Q: Which surface of the target does this nanobody cover?

A: Mostly loops, along with the adjoining end of a helix, on a 4-oxalocrotonate tautomerase domain-containing protein from Oscillospiraceae. All structures and outcomes here come from computation, not experiment.

Q: The target sequence is: MKFYFEKGDVNMPYIQTKTNIPITEEQEIKLKSEMGKLIELYPGKTESRLMLGFEDNCRLWFGGKNDTPIAFVQVMLFGNEVNREGADKLTSAISKLLKDVLNIESNKIYINYSAFANWGSNGANF

The starting nanobody is: QVQLVESGGGLVQAGGSLRLSCAASRRSRRKLNRAWFRQAPGKEREFVAKIEWSDGSTTYGDSVKGRFTISRDKGKNTVYLQMDSLKPEDTAVYYCAATSGSQNPRLPMYYGYWGQGTQVTVSS

Folding the sequences together gives this model.
């Protein structure tokens, strides 16, 4: 059964998380579950439109060192601009999530936000 | 969930031998390299040995090289630590650990799975 977008539901956020440490199967499931909840802090986004990517064991360096856990998160959003209030809420929530599940300190986490006006989905652009 | 269960610890006289086992409760989607760490009272956790699951290559901590041997049985999803020429300073809780990565084997932060530990006591 194919999933169909409702009229006006063109929110296709993608969040990519990279870290230098391993993510276990249990941790990945917990991260996925909590990311689905917290995306709703950003106006107009729901879990049903959210895609998540996780890359672990990355060769990340911060401040010339790699002897502590590190994460880099990319939040890719539909639109021409990033809602700053939404981004502020996501940064706080994602930082807490990565600390709670992966024990990565907030001062070792970078999160960037990008808005993309052009997306393809279900074989077509919208 | 992958769970690691150690066995084979106990009391042994100096100069003796023990073999520790660590069985994984199921296979993971990704191959997991295995390692042993140990922690003696009042000391920090120390890297003991690592084995690459695919090719069996090994790495040892300096204090155990030449006396300890890590090995694996892929069929039983089990890793072993053969400890020979044991010394009182080998007394510690021994932990089995596993990781999908191959970065610096000495750092616990690179291991996502850990067993509960098994006590090894070497009397003089």
């Amino acid at each position: 059964m194919k999933f169909y977008f409702e009229k006006g539901d063109v929110n296709m956020p993608y969040i990519q998380t990279k870290t230098n440490i391993p993510i276990t199967e249990e941790q990945e499931i917990k991260l996925k579950s909590e990311m689905g909840k917290l995306i709703e802090l950003y106006p107009g986004k729901t879990e049903s439109r959210l895609m998540l990517g996780f890359e672990d064991n990355c060769r990340l360096w911060f401040g010339g060192k790699n002897d502590t856990p590190i994460a880099f998160v990319q939040v890719m959003l539909f639109g021409n601009e990033v809602n700053r209030e939404g981004a502020d809420k996501l940064t706080s929530a994602i930082s807490k999530l990565l600390k709670d599940v992966l024990n990565i300190e907030s001062n070792k986490i970078y999160i960037n936000y990008s808005a993309f006006a052009n997306w393809g989905s279900n074989g077509a652009n919208f | 969930q992958v769970q690691l269960v150690e066995s084979g610890g106990g009391l042994v006289q100096a100069g003796g031998s023990l073999r520790l086992s660590c069985a994984a409760s199921r296979r993971s989607r990704r191959k997991l390299n295995r390692a042993w760490f140990r922690q003696a009272p009042g000391k920090e956790r120390e890297f003991v040995a690592k084995i690459e699951w695919s090719d069996g290559s090994t790495t040892y901590g300096d204090s155990v090289k030449g006396r300890f041997t890590i090995s694996r049985d892929k069929g039983k999803n089990t890793v072993y630590l053969q400890m020979d020429s044991l010394k009182p300073e080998d007394t510690a809780v021994y932990y089995c650990a596993a990781t999908s990565g191959s970065q610096n084997p000495r750092l616990p932060m690179y291991y996502g799975y850990w067993g509960q530990g098994t006590q090894v006591t070497v009397s003089s």

Substitution positions refer to the binder. Its S28 grazes target E25, while Y113 rests on target T24 and hydrogen-bonds to the E25 backbone. Is the binder improved by S to I at position 28 with Y to L at position 113?

A: It appears not; predicted binding worsens sharply, and no reliable pose emerges. Leucine lacks tyrosine's ring and hydroxyl, which may matter, but either substitution could be responsible.

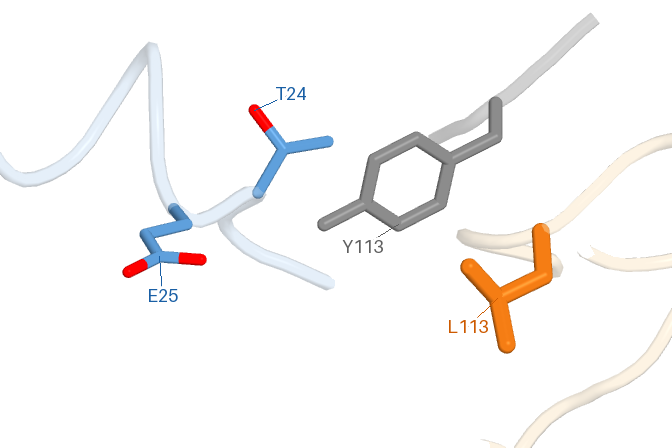
Y to L at position 113 near target T24 and E25, with the old side chain gray, the new orange and target residues blue. Only one of the repeated predictions is pictured each time, with dashes for its possible hydrogen bonds; some don't hold up in repeat predictions, and the text doesn't count them.

Q: G101 in CDR3 brushes target N57. Does G to P at position 101 impair binding?

A: Yes, predicted binding is impaired. Proline still only brushes N57. Binder T99, S100 and S102 gain contacts with that residue, but binder Q103 loses its hydrogen bonds to the backbone of target N20 and C58. The rigid proline probably reshapes the loop.

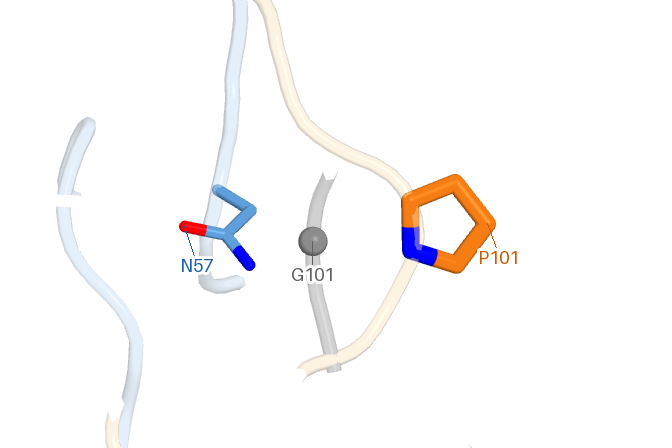
G to P at position 101, beside target N57.

Q: M109 lies against target D67, T68 and P69. Should M to L at position 109 be avoided?

A: Not necessarily; it's predicted to be neutral. Leucine keeps those contacts and adds target I21, apparently serving as an equivalent hydrophobic side chain. The starting design remains the current lead.

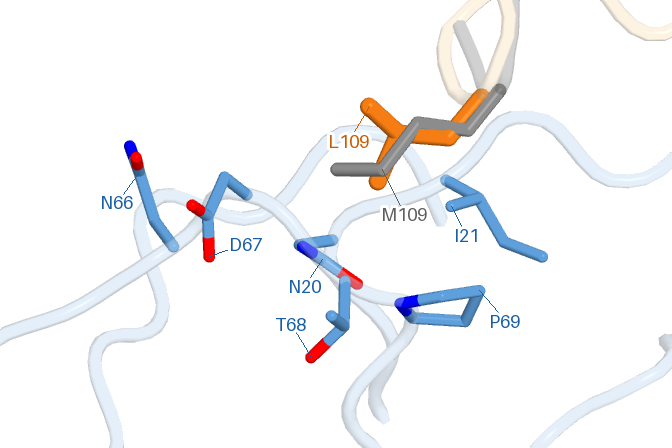
M to L at position 109, with target I21, D67, T68 and P69.

Q: S100 hydrogen-bonds to target N57, and G112 skims target P22 and T24. Is the variant with S to N at position 100 and G to I at position 112 predicted to strengthen or weaken binding?

A: Predicted to weaken it greatly, leaving the pose uncertain. Both substitutions add bulk, so crowding at either site is plausible.

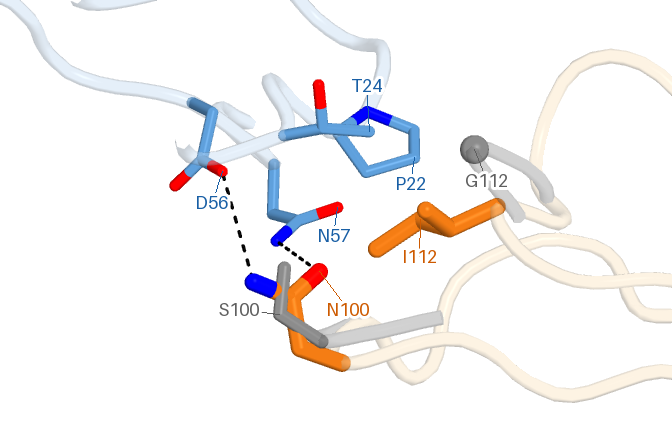
S to N at position 100 and G to I at position 112, with target P22, T24, D56 and N57.

Q: S100 bonds to target N57, and Y113 meets target T24 and E25. Is the binder improved by S to H at position 100 with Y to H at position 113?

A: It appears not; computed binding worsens, with no dependable pose. Histidine can hydrogen-bond, but perhaps has the wrong reach at one or both sites.

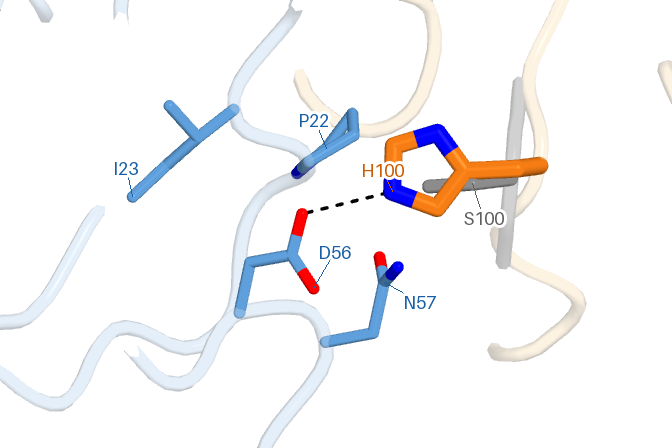
S to H at position 100, with target P22, I23, D56 and N57.

Q: Does S to I at position 100 alone, replacing the partner of target N57, impair binding?

A: Yes, predicted binding is severely impaired, and the nanobody cannot be placed with confidence. Isoleucine removes the hydroxyl and puts a branched hydrocarbon beside polar residues; either could explain the loss.

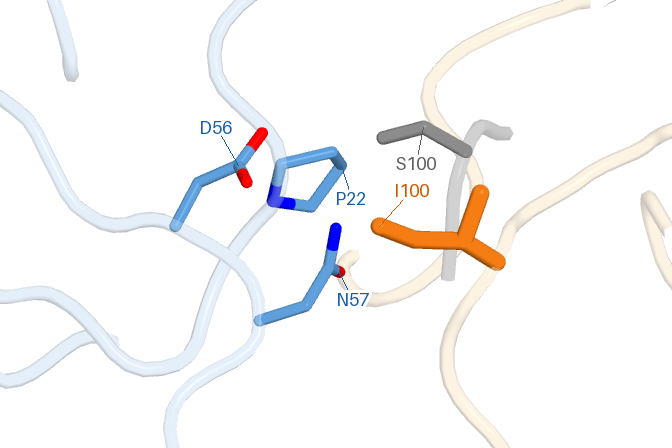
S to I at position 100, with target P22, D56 and N57.

Q: Should S to V at position 100 with Y to T at position 113 be avoided? The old residues contact target N57 and the T24–E25 stretch, respectively.

A: Yes, predicted binding drops steeply, without a trustworthy pose. Valine's side chain cannot hydrogen-bond, and threonine is much shorter than tyrosine, so both contacts may suffer.

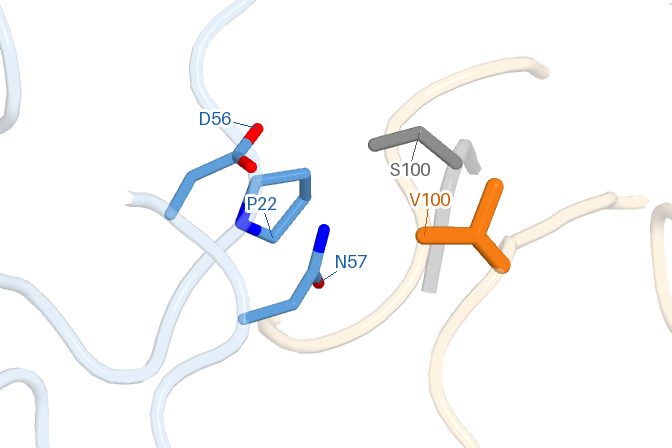
S to V at position 100, with target P22, D56 and N57.

Q: S28 grazes target E25, while Y110 sits on target N20 and hydrogen-bonds to the target's N66 backbone. Is the variant with S to T at position 28 and Y to F at position 110 predicted to strengthen or weaken binding?

A: Predicted to strengthen it, making this the current lead. T28 presses against E25, while F110 gives up the hydrogen bond but covers target I21 as well as N20. Closer packing is a likely reason, though neither substitution can be credited alone.

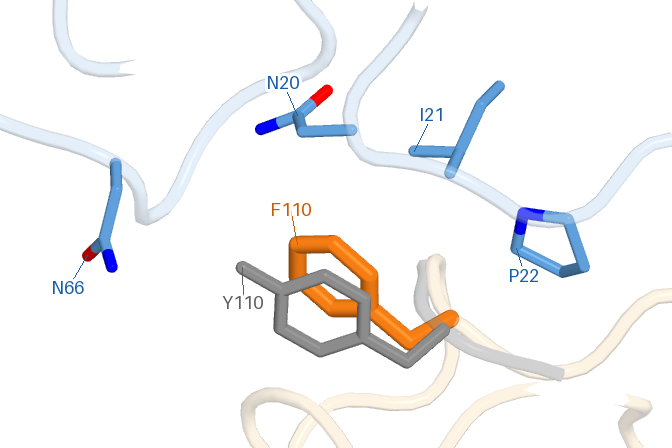
Y to F at position 110, with target N20, I21, P22 and N66.

Q: T28 now leans on target E25, and S100 still bonds to target N57. Is the current lead improved by T to N at position 28 with S to F at position 100?

A: It appears not; modelled binding is far worse, and the pose is unresolved. A large ring at position 100 is suspect, given the isoleucine result, but N28 may contribute.

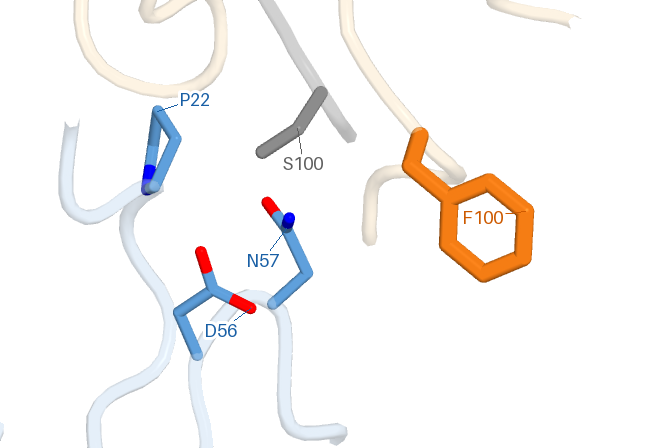
S to F at position 100, with target P22, D56 and N57.

Q: F110 covers target N20 and I21. Does F to P at position 110 impair binding?

A: Yes, heavily, according to the prediction, which offers no reliable pose. Proline removes the aromatic surface and constrains the backbone, and both may count against it.

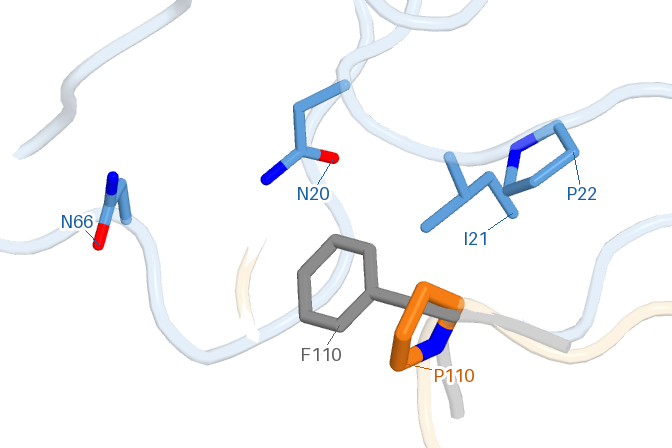
F to P at position 110, with target N20, I21, P22 and N66.

Q: K31 in CDR1 has no consistent target contact. Should K to P at position 31 be avoided?

A: Not necessarily; its computed effect is neutral, and it isn't carried forward. P31 also lacks a lasting contact, although binder Q1 gains packing against target E26. Lying outside the interface probably makes this position more tolerant.

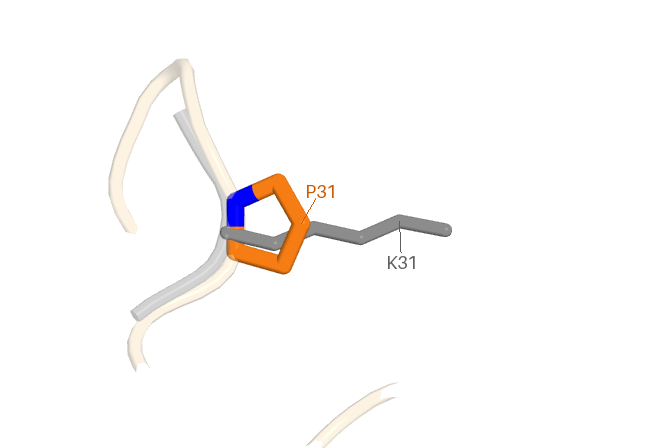
K to P at position 31, with no target residue close enough to draw.

Q: Is the variant with F to L at position 110, replacing the ring on target N20 and I21, predicted to strengthen or weaken binding?

A: Predicted to weaken it. Leucine only skims target N20 and P22, and binder Q103 loses its hydrogen bond to the target's C58 backbone. Hydrophobicity alone seems insufficient; a broad, flat ring probably fits better.

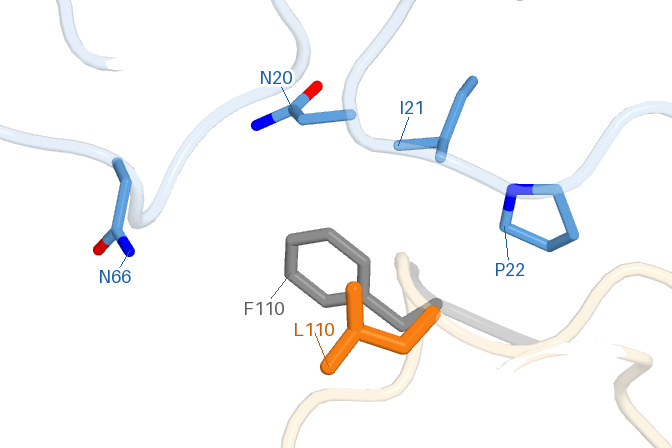
F to L at position 110, with target N20, I21, P22 and N66.

Q: In the current lead, M109 rests on target T68 and P69, and Y111 brushes target P22. Is the binder improved by M to P at position 109 with Y to N at position 111?

A: It appears not; predicted binding falls sharply, with no convincing pose. These substitutions flank binder F110 and might displace it, but their separate effects are unknown.

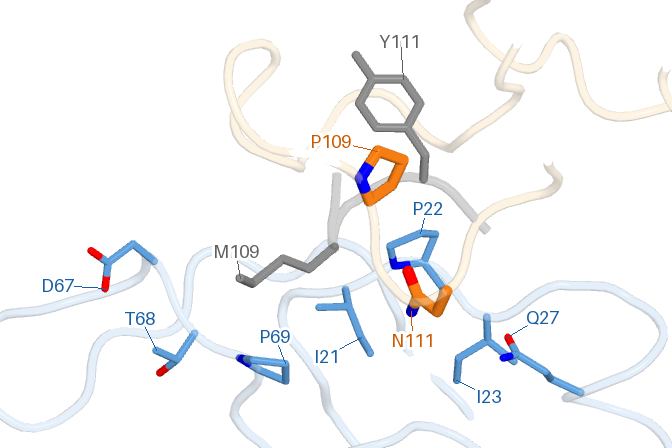
M to P at position 109 and Y to N at position 111, laid onto the earlier pose near target P22, T68 and P69.

Q: Does S to G at position 100, where serine bonds to target N57, impair binding?

A: Yes, predicted binding is greatly impaired, and the pose is uncertain. Glycine adds no bulk, so crowding cannot explain every loss here. Serine's small hydrogen-bonding side chain itself seems important, though glycine may also loosen the loop.

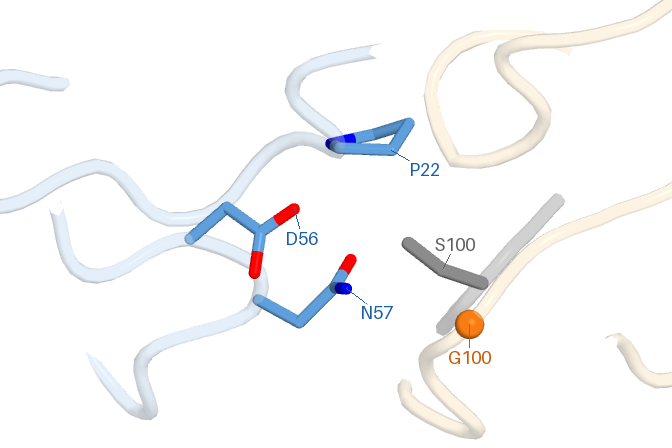
S to G at position 100, with target P22, D56 and N57.

Q: R29 bonds through its backbone to target E25. R30 forms a salt bridge with target D56 and hydrogen-bonds to the target's I23 backbone. Should R to K at position 29 with R to G at position 30 be avoided?

A: Yes, expected binding drops drastically, with no dependable pose. Lysine preserves the charge and backbone groups, so losing R30's side chain is the likelier cause, although this variant doesn't isolate it.

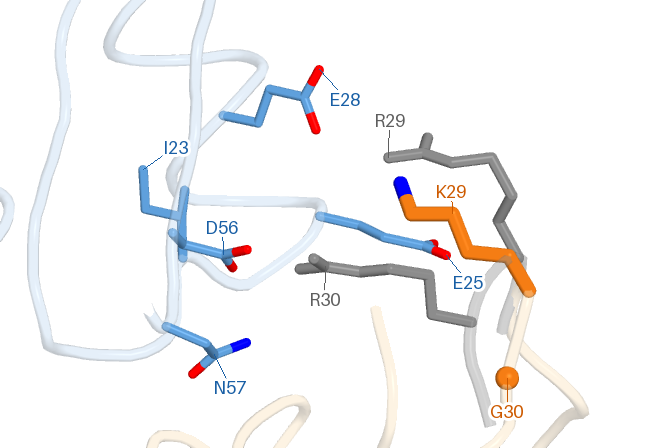
R to K at position 29 and R to G at position 30, laid onto the earlier pose near target I23, E25 and D56.

Q: G101 grazes target N57, while Y113 lies on target T24 and bonds to the E25 backbone. Is the variant with G to F at position 101 and Y to F at position 113 predicted to strengthen or weaken binding?

A: Predicted to weaken it severely, and no clear pose results. New bulk at position 101, the missing hydroxyl at position 113, or both could be responsible.

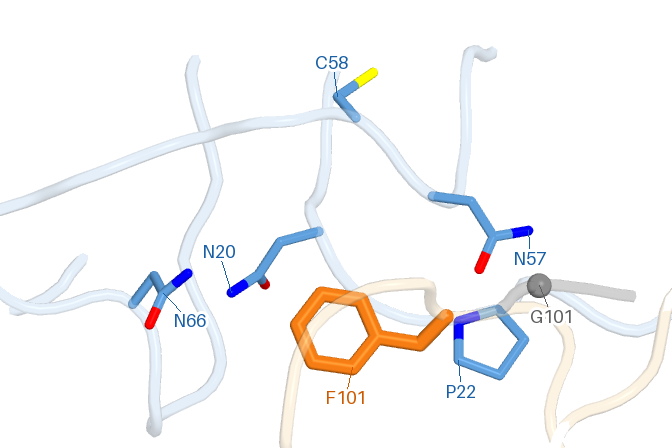
G to F at position 101, with target N20, P22, N57, C58 and N66.

Q: M109 contacts target T68 and P69. Is the binder improved by M to D at position 109?

A: It appears so; predicted binding strengthens, and this becomes the current lead. Aspartate retains only the packing against P69. A short, charged side chain might suit a partly exposed site, but the contacts don't explain the gain.

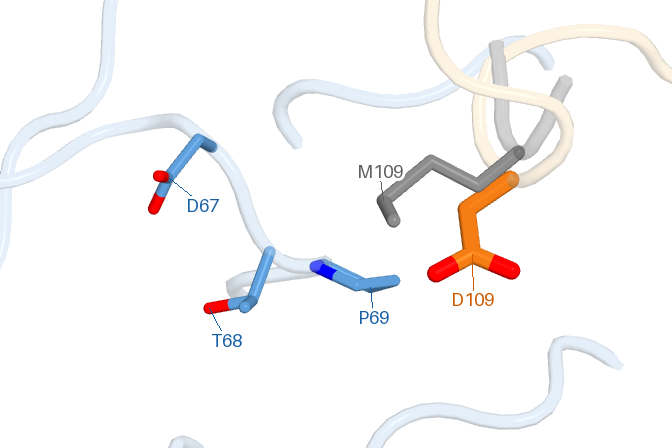
M to D at position 109, with target D67, T68 and P69.

Q: S54 in CDR2 makes no persistent target contact. Does S to T at position 54 impair binding?

A: Yes, predicted binding is far weaker. Threonine has no persistent contact either, so the interface offers no explanation for this large effect of an added methyl group.

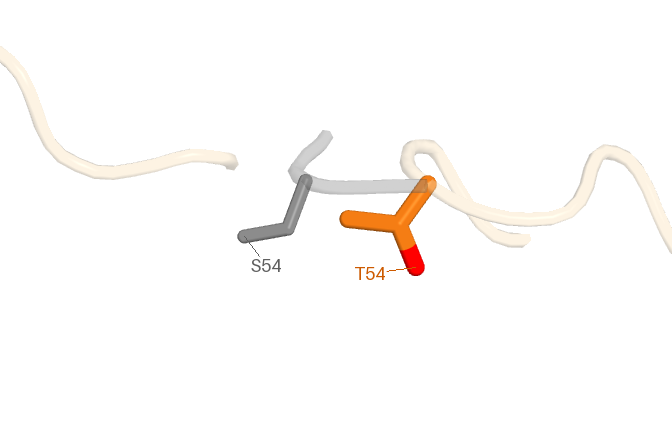
S to T at position 54, with no target residue close enough to draw.

Q: Which design comes out best overall?

A: The one carrying S to T at position 28, M to D at position 109 and Y to F at position 110. It is predicted to bind far better than the start, with moderate confidence in the modelled interface.

Its sequence is: QVQLVESGGGLVQAGGSLRLSCAASRRTRRKLNRAWFRQAPGKEREFVAKIEWSDGSTTYGDSVKGRFTISRDKGKNTVYLQMDSLKPEDTAVYYCAATSGSQNPRLPDFYGYWGQGTQVTVSS

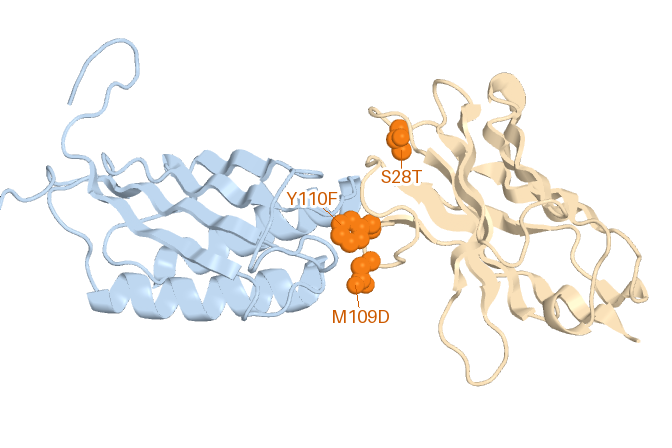
The final complex, with the target pale blue, the binder pale orange and side chains that differ from the start as orange spheres.

Q: What does this target want from a binder?

A: The predictions favor a small hydroxyl-bearing serine at position 100, facing target N57, and phenylalanine at position 110, whose ring meets target N20, I21, D67 and T68 in the final model. At position 109, beside target P69, they prefer aspartate to methionine.

They also favor keeping arginine at position 30 for target D56, tyrosine at position 113 over target T24, and threonine at position 28, though that evidence comes only from paired substitutions. Around these, binder Q103 and N104 hydrogen-bond to the target's loop backbones, binder L107 rests on target D67, and binder Q1, R26 and R29 engage the target's helical E25 and E26.

The predictions argue against enlarging or removing the side chain at position 100, losing the ring at position 110, and placing proline in the contacting stretch of CDR3. They also disfavor threonine at position 54, so a position without steady contacts is not automatically free to change.